# Fitting a nanobody to the helical face of a GIY-YIG nuclease family protein

How does a binder cover greasy side chains without stranding the charges around them? This site, on a GIY-YIG nuclease family protein from Cytophagales, poses that problem: its helices display isoleucines, valine and phenylalanine among acids, lysines and a histidine. Our binder is a nanobody of 112 residues.

Target sequence: MNRKGDRKKKPGEIEIQMEDVEIILGDDVVHLDKIINIVYCARCEVGYNSTIENYTIYLNKLDDILFVGQCAKCKNQVARYVETGENHSKAEVARHIRTIKKEFKVIKAKKL

Starting nanobody: EVQLVESGGGLVQAGGSLRLSCVASGIGASTNNMAWYRQPPGNERDWVATIIRERIYYADSVKGRFTVSRDNAKNTLYLQMNSLEPEDTATYYCWDIGKNIWGQGTLVTVSS

This is the structural model for those sequences.
């Protein structure tokens, strides 16, 4: 069975978890439901009325949050950007998350 | 509005120990998602340690020597610094990651 939402990671992207998203968003976490429920699906309909599910979350090289997953209606691959990299405060938090993820990965590899 | 106040800095001989405190005050204050950074004289701020909910991360340069802890009843974050070296000399800042609020810092000077 192939992994859902599997796509080739772009240069400079790192995978993050939902709790990282919540920290980066800060007070804007109240908008998270809109973020995942107002998604464009080219297969289903014109307009932003699809829900993304079974997603993987990334920070891209611009420190934007990117959800990559499936349309809940038709299972076509969809993506949802959040432009956190254009907000100075959120970009600072994103860079911090990138720093600790980088350090953790190195330490885990050497523990072998 | 949340405020962070660091304390516990001072002059200490190499090999010595200090415990820094960061007291969070104000409506909505918490110590759930916090970091320690330090800025050596004439240099940029360097990451020291991060606590995100139940997870604790350390920079390689301090691992094994520094310990982060907190006291939720006092809304206080601690940094226990042992086996101090002259290169640990810096102003130490605490950072509320989710609110993006920094303290004003406490100076640590380690003499040989």
């Amino acid at each position: 069975m192939n992994r859902k939402g599997d796509r080739k990671k772009k240069p400079g992207e790192i995978e993050i978890q939902m709790e990282d998203v919540e920290i980066i968003l800060g007070d804007d976490v109240v908008h998270l439901d809109k973020i995942i429920n107002i998604v464009y699906c080219a297969r289903c309909e014109v307009g932003y009325n699809s829900t993304i599910e079974n997603y993987t979350i990334y920070l891209n090289k611009l420190d934007d949050i990117l959800f990559v997953g499936q349309c809940a209606k038709c299972k076509n691959q969809v993506a949802r950007y959040v432009e956190t990299g254009e907000n100075h405060s959120k970009a600072e938090v994103a860079r911090h998350i990138r720093t600790i993820k980088k350090e953790f990965k190195v330490i885990k590899a050497k523990k072998l | 509005e949340v405020q962070l106040v660091e304390s516990g800095g001072g002059l200490v001989q190499a090999g010595g120990s200090l415990r820094l405190s960061c007291v969070a005050s104000g409506i909505g204050a918490s110590t759930n998602n916090m970091a320690w950074y330090r800025q050596p004289p004439g240099n940029e701020r360097d990451w020291v340690a991060t606590i995100i909910r139940e997870r604790i991360y350390y920079a390689d340069s301090v691992k094994g020597r520094f310990t982060v802890s907190r006291d939720n009843a006092k809304n206080t974050l601690y940094l226990q610094m042992n086996s101090l070296e002259p290169e640990d000399t810096a102003t130490y800042y605490c950072w509320d990651i989710g609110k993006n609020i920094w303290g004003q810092g406490t100076l640590v000077t380690v003499s040989s």

Every structure and every shift in binding here comes from computation, and none has been checked by experiment. Numbering runs sequentially along each chain rather than by an antibody scheme. Replacements are always in the nanobody, and each trial is compared with the parent, the best design so far.

At the outset, the nanobody's Tyr37 and Thr50 hydrogen-bond to target His96, while its Trp47 lies across target His96, Thr99, Ile100 and Glu103.

## Trial 1: N100D

We begin in CDR3, where Asn100 hydrogen-bonds to target Ser89. With aspartate there, the design ranks about level, and the parent stays. The bond survives, so this contact seems to accept either an amide or a carboxylate.

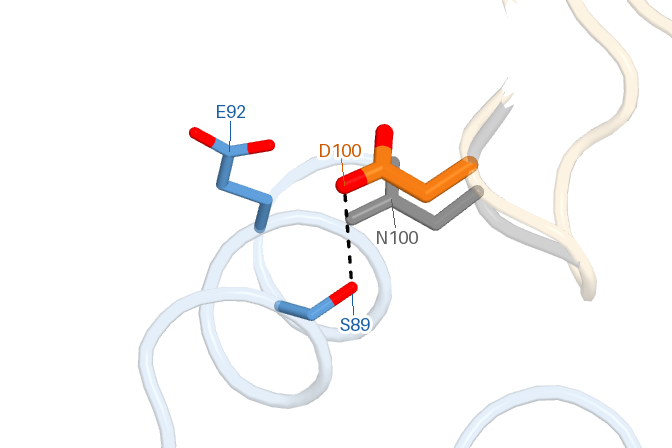
N100D near target Ser89 and Glu92, with the old side chain gray, the new one orange and target residues blue. The close-ups each come from a single predicted structure, whose polar contacts are dashed; some don't hold up in repeat predictions, and the text doesn't count them.

## Trial 2: N32D and I97L

Asn32 in CDR1 has no steady partner, while Ile97 in CDR3 rests against target Ile23 and Val93. Together the replacements rank higher, and both enter the parent.

Asp32 remains unengaged. Leu97 turns to target His96, and the nanobody's Asn100 now reaches target Val93. Leucine branches farther from the backbone and may fit better, though this trial cannot divide the credit.

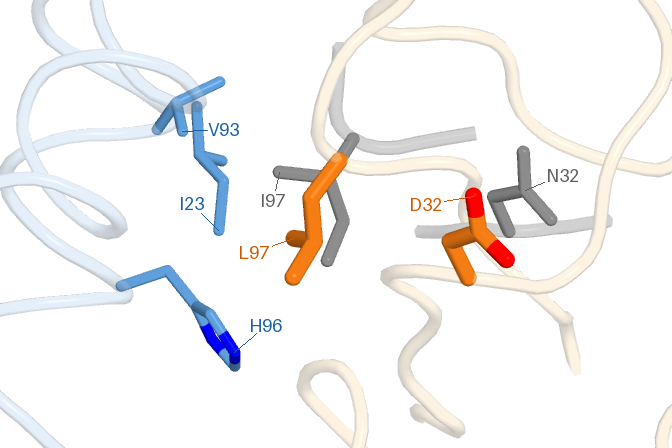
I97L and N32D, with target Ile23, Val93 and His96.

## Trial 3: I56L and L97I

Ile56 in CDR2 makes no lasting contact, and Leu97 leans on target His96. The predicted effect of replacing both is negative, so neither is kept.

Leu56 gains a backbone hydrogen bond to target Ile107 and touches Ala109. The restored Ile97 returns to target Ile23 and Val93, and the nanobody's Asn100 loses Val93. The reversal at 97 is a plausible cause, but two things have changed.

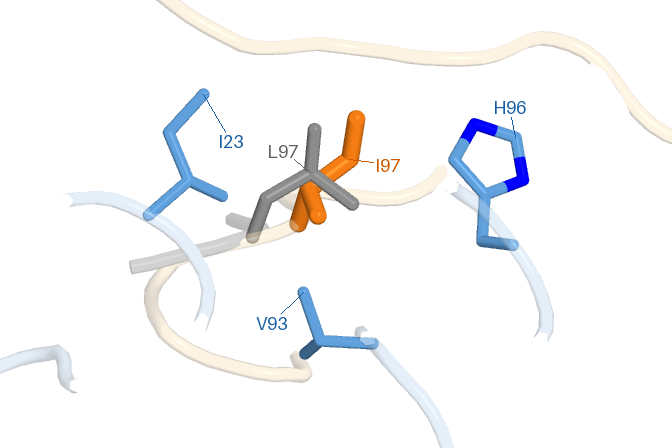
L97I with target Ile23, Val93 and His96.

## Trial 4: N100L

In this parent, Asn100 hydrogen-bonds to target Ser89 and Glu92 and touches Val93. Leucine is inferior by the score and is dropped. It still meets Ser89 and Val93, but a hydrocarbon side chain cannot make either bond, which probably explains the cost.

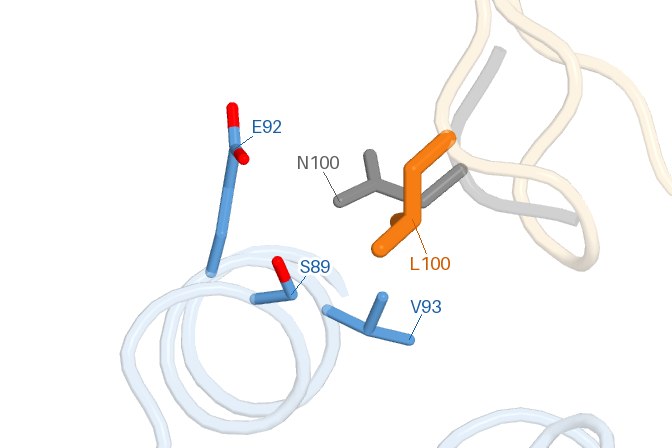
N100L with target Ser89, Glu92 and Val93.

## Trial 5: E54D

Next we shorten Glu54, a CDR2 residue with no regular target contact. The predicted effect is neutral, and the parent stands. Aspartate keeps the charge and likewise finds no partner.

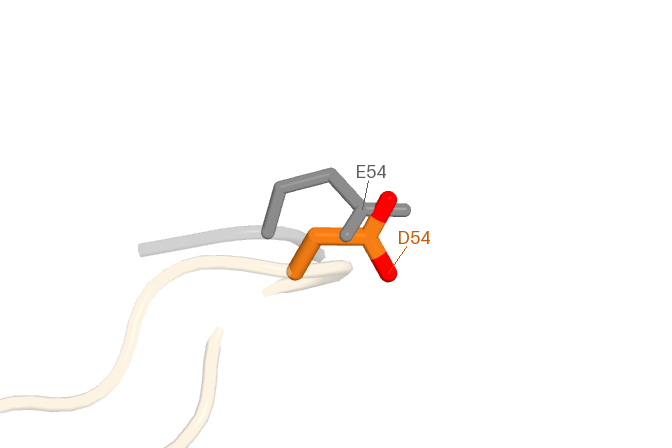
E54D, with no target residue close enough to draw.

## Trial 6: N33I and Y58L

Asn33 in CDR1 sits against target Ile23, while Tyr58 in CDR2 has no steady contact. The pair ranks alongside the parent and is not adopted.

Ile33 still meets Ile23, and Leu58 only grazes target Ile107. Elsewhere, the nanobody's Trp102 gains a hydrogen bond to target Glu92, and its Arg53 loses a salt bridge to target Glu22. These small changes may cancel.

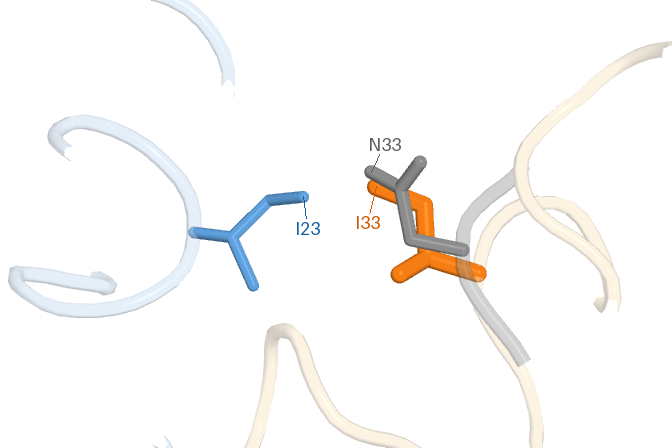
N33I beside target Ile23.

## Trial 7: I56V

Here the unengaged Ile56 loses one carbon. The score does not separate the two designs, so isoleucine remains. Valine also has no lasting contact, and although neighboring Tyr57 picks up target Phe104, no benefit shows.

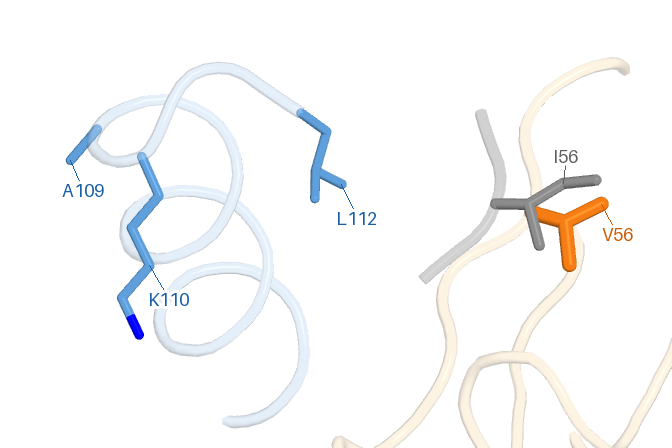
I56V with target Ala109, Lys110 and Leu112.

## Trial 8: L97V

We return to Leu97, which lies against target His96. Valine is predicted to destabilize the complex, and we keep leucine.

Val97 touches both target Ile23 and His96, so having more partners does not guarantee a better fit. Like isoleucine, valine branches right next to the backbone, a shape that may suit this spot poorly.

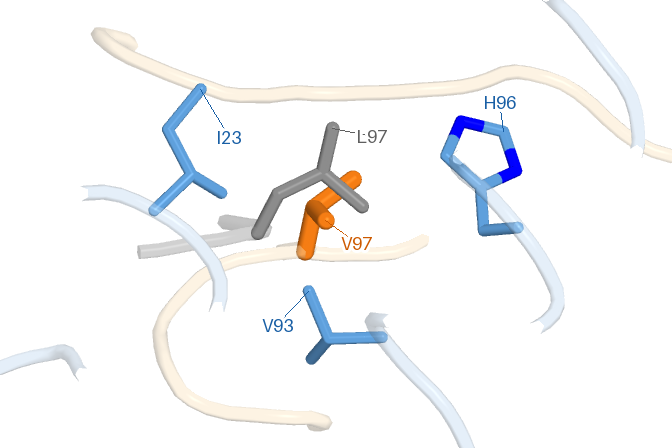
L97V with target Ile23, Val93 and His96.

## Trial 9: R55M

Arg55 in CDR2 forms salt bridges with target Glu19 and Asp20, but also sits near the positive Lys101. Methionine leaves the ranking essentially unchanged, and arginine stays.

Met55 has no steady contact. Perhaps losing the attraction is offset by losing the repulsion, and salt bridges exposed to water often contribute little anyway.

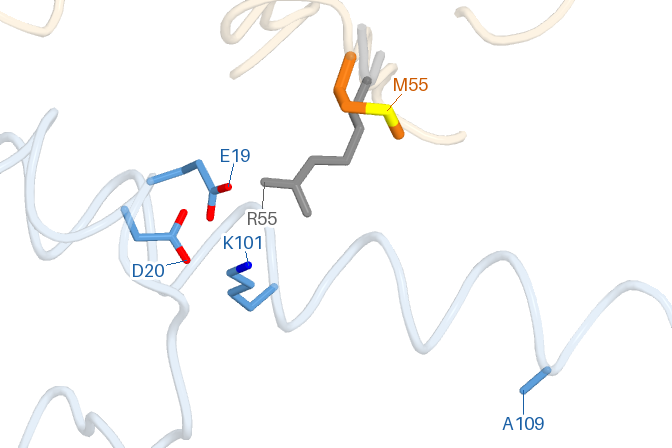
R55M with target Glu19, Asp20, Lys101 and Ala109.

## Trial 10: I56L

Now Ile56, still without a partner, becomes leucine on its own. The design is equivalent by the score, and the parent holds.

Leu56 makes no lasting contact this time. Since it is harmless alone, the loss in trial 3 points to L97I, which in turn suggests that leucine at 97 drove the gain in trial 2.

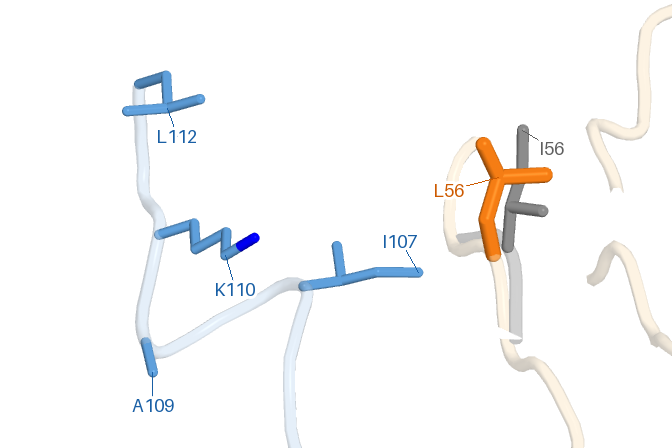
I56L with target Ile107, Ala109, Lys110 and Leu112.

## Trial 11: Y57T

Tyr57 in CDR2 covers target Ile100. With threonine, the design ranks lower and is set aside. The short side chain hardly reaches Ile100, so the ring's broad surface seems to matter.

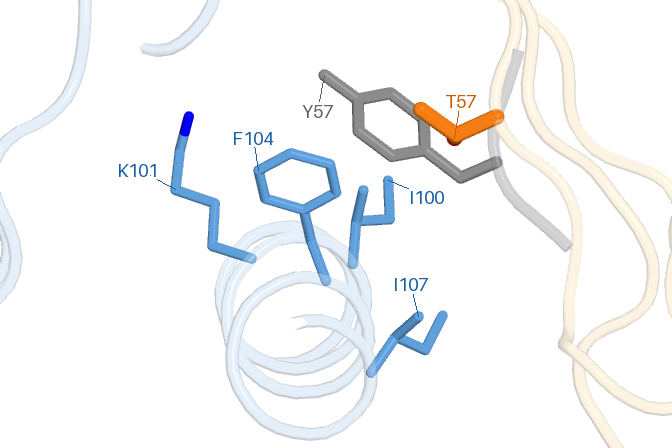
Y57T with target Ile100, Lys101, Phe104 and Ile107.

## Trial 12: Y57H and L97H

Histidine goes in at both Tyr57, over target Ile100, and Leu97, against target His96. The predicted effect is strongly negative, and the pair is discarded.

The model cannot place this nanobody reliably, so there are no contacts to read. Making both packing positions more polar may be too much, but we cannot blame either alone.

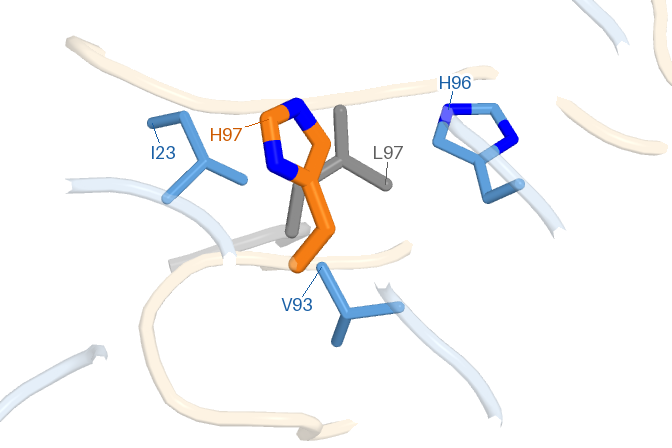
L97H with target Ile23, Val93 and His96.

## Trial 13: N100H

We revisit Asn100, bonded to target Ser89 and Glu92 and touching Val93. Histidine is predicted to stabilize the complex, and it joins the parent.

His100 keeps the Ser89 bond, loses the one to Glu92, and adds hydrogen bonds to the backbone of target Ile23 and Ile24. It also nestles against target Gly26, Lys90 and Val93. Aspartate offered polarity and leucine offered bulk; imidazole probably succeeds by offering both, bridging two segments of the target.

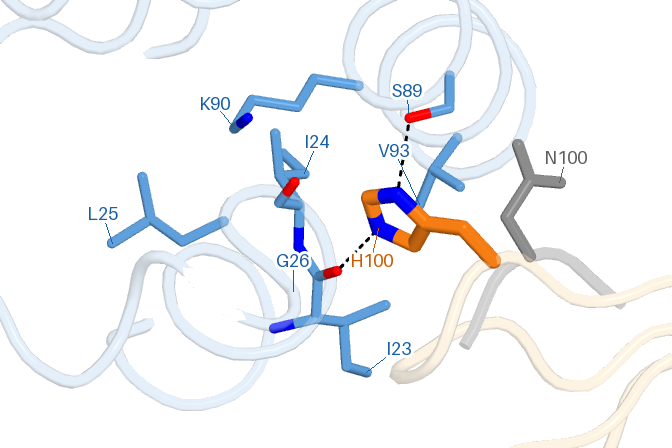
N100H among target Ile23, Ile24, Gly26, Ser89, Lys90 and Val93.

## Trial 14: W95F

Trp95 in CDR3 spans target Glu92, Val93 and His96. Phenylalanine ranks far lower, so tryptophan is retained.

The smaller ring reaches only Val93, and the nanobody's His100 loses its hold on target Ile24 and Gly26. Salt bridges gained by the CDR2 arginines do not compensate. The indole appears both to cover the helix and to support the loop's placement.

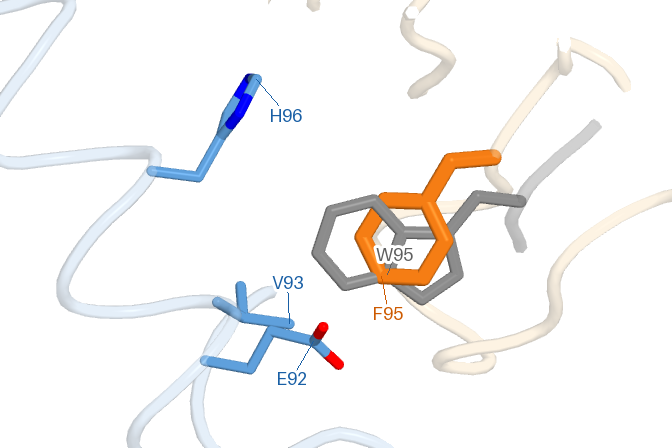
W95F with target Glu92, Val93 and His96.

## Trial 15: A35S

Ala35 in CDR1 just brushes target His96. Serine is neither superior nor inferior by the score, and the parent continues. The pose shifts, but the contact stays marginal, and the hydroxyl finds no evident use.

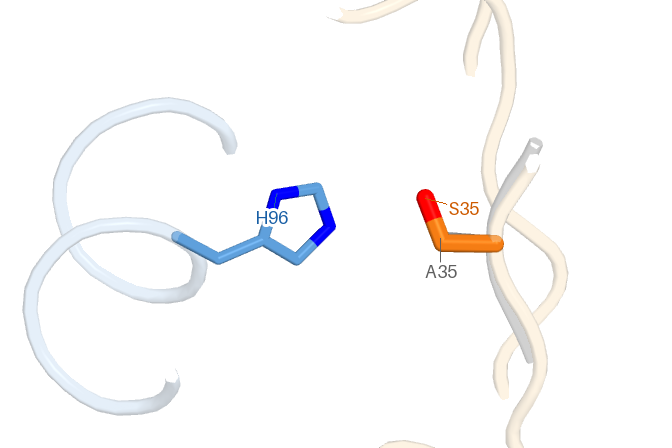
A35S near target His96.

## Trial 16: I52Y

Ile52 in CDR2 contacts target Ile23. With tyrosine the predicted effect is positive, and this becomes the parent.

The ring keeps Ile23 and extends to the target's Ile97 and Ile100, while the hydroxyl bonds to target Asp20. The neighboring arginines also rearrange, with Arg55 leaving target Glu19 and settling against Phe104. Tyrosine likely suits a greasy patch with an acidic rim because it serves both.

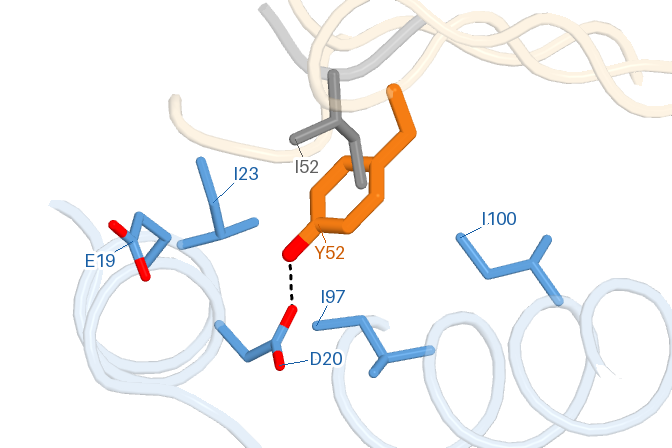
I52Y with target Glu19, Asp20, Ile23, Ile97 and Ile100.

## Trial 17: G28T and R53G

Gly28 in CDR1 has no steady contact, whereas Arg53 in CDR2 pairs with target Glu19 and Asp20, close to Lys101. The double replacement ranks about the same and is not carried forward.

Neither new residue engages the target. As at position 55, removing salt bridges shows no clear cost, though the second replacement could mask one.

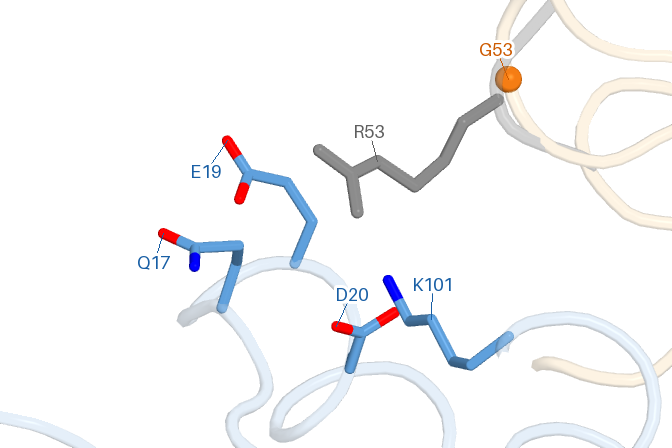
R53G with target Gln17, Glu19, Asp20 and Lys101.

## What this target wants

The best design is the one from trial 16, carrying N32D, I52Y, I97L and N100H. It ranks far higher than the start, and its interface is predicted with confidence.

Final nanobody: EVQLVESGGGLVQAGGSLRLSCVASGIGASTDNMAWYRQPPGNERDWVATIYRERIYYADSVKGRFTVSRDNAKNTLYLQMNSLEPEDTATYYCWDLGKHIWGQGTLVTVSS

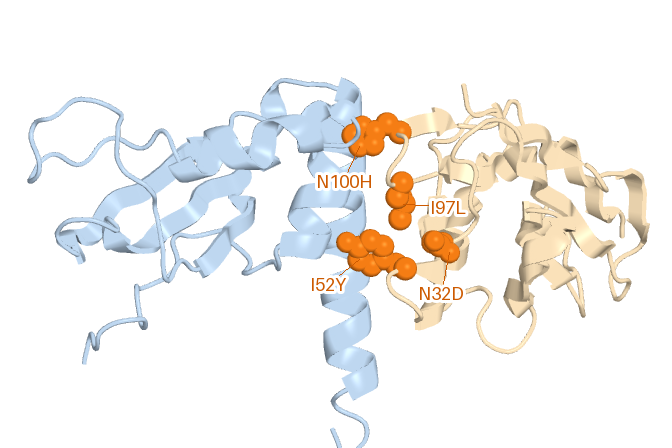
The final complex, with the target pale blue, the binder pale orange and the side chains that differ from the start as orange spheres.

The predictions favor broad coverage of the target's helices: from the nanobody, tryptophan at 95 over target Glu92, Val93 and His96, leucine at 97 against target His96, and tyrosine at 57 over target Ile100 and Phe104. Its Tyr37, Trp47 and Thr50 also surround target His96, but their importance is untested.

Where hydrophobic surface meets polar groups, the predictions favor rings that can hydrogen-bond: tyrosine at nanobody position 52, between the target's isoleucines and Asp20, and histidine at 100, between target Ser89 and the backbone of Ile23 and Ile24.

In the nanobody, they disfavor smaller side chains at 57 and 95, isoleucine or valine at 97, leucine at 100, and histidines at 57 and 97 together. The replacements tried at 35, 54 and 56 change little, and the salt bridges from 53 and 55 appear to count for less than a close, well-shaped fit.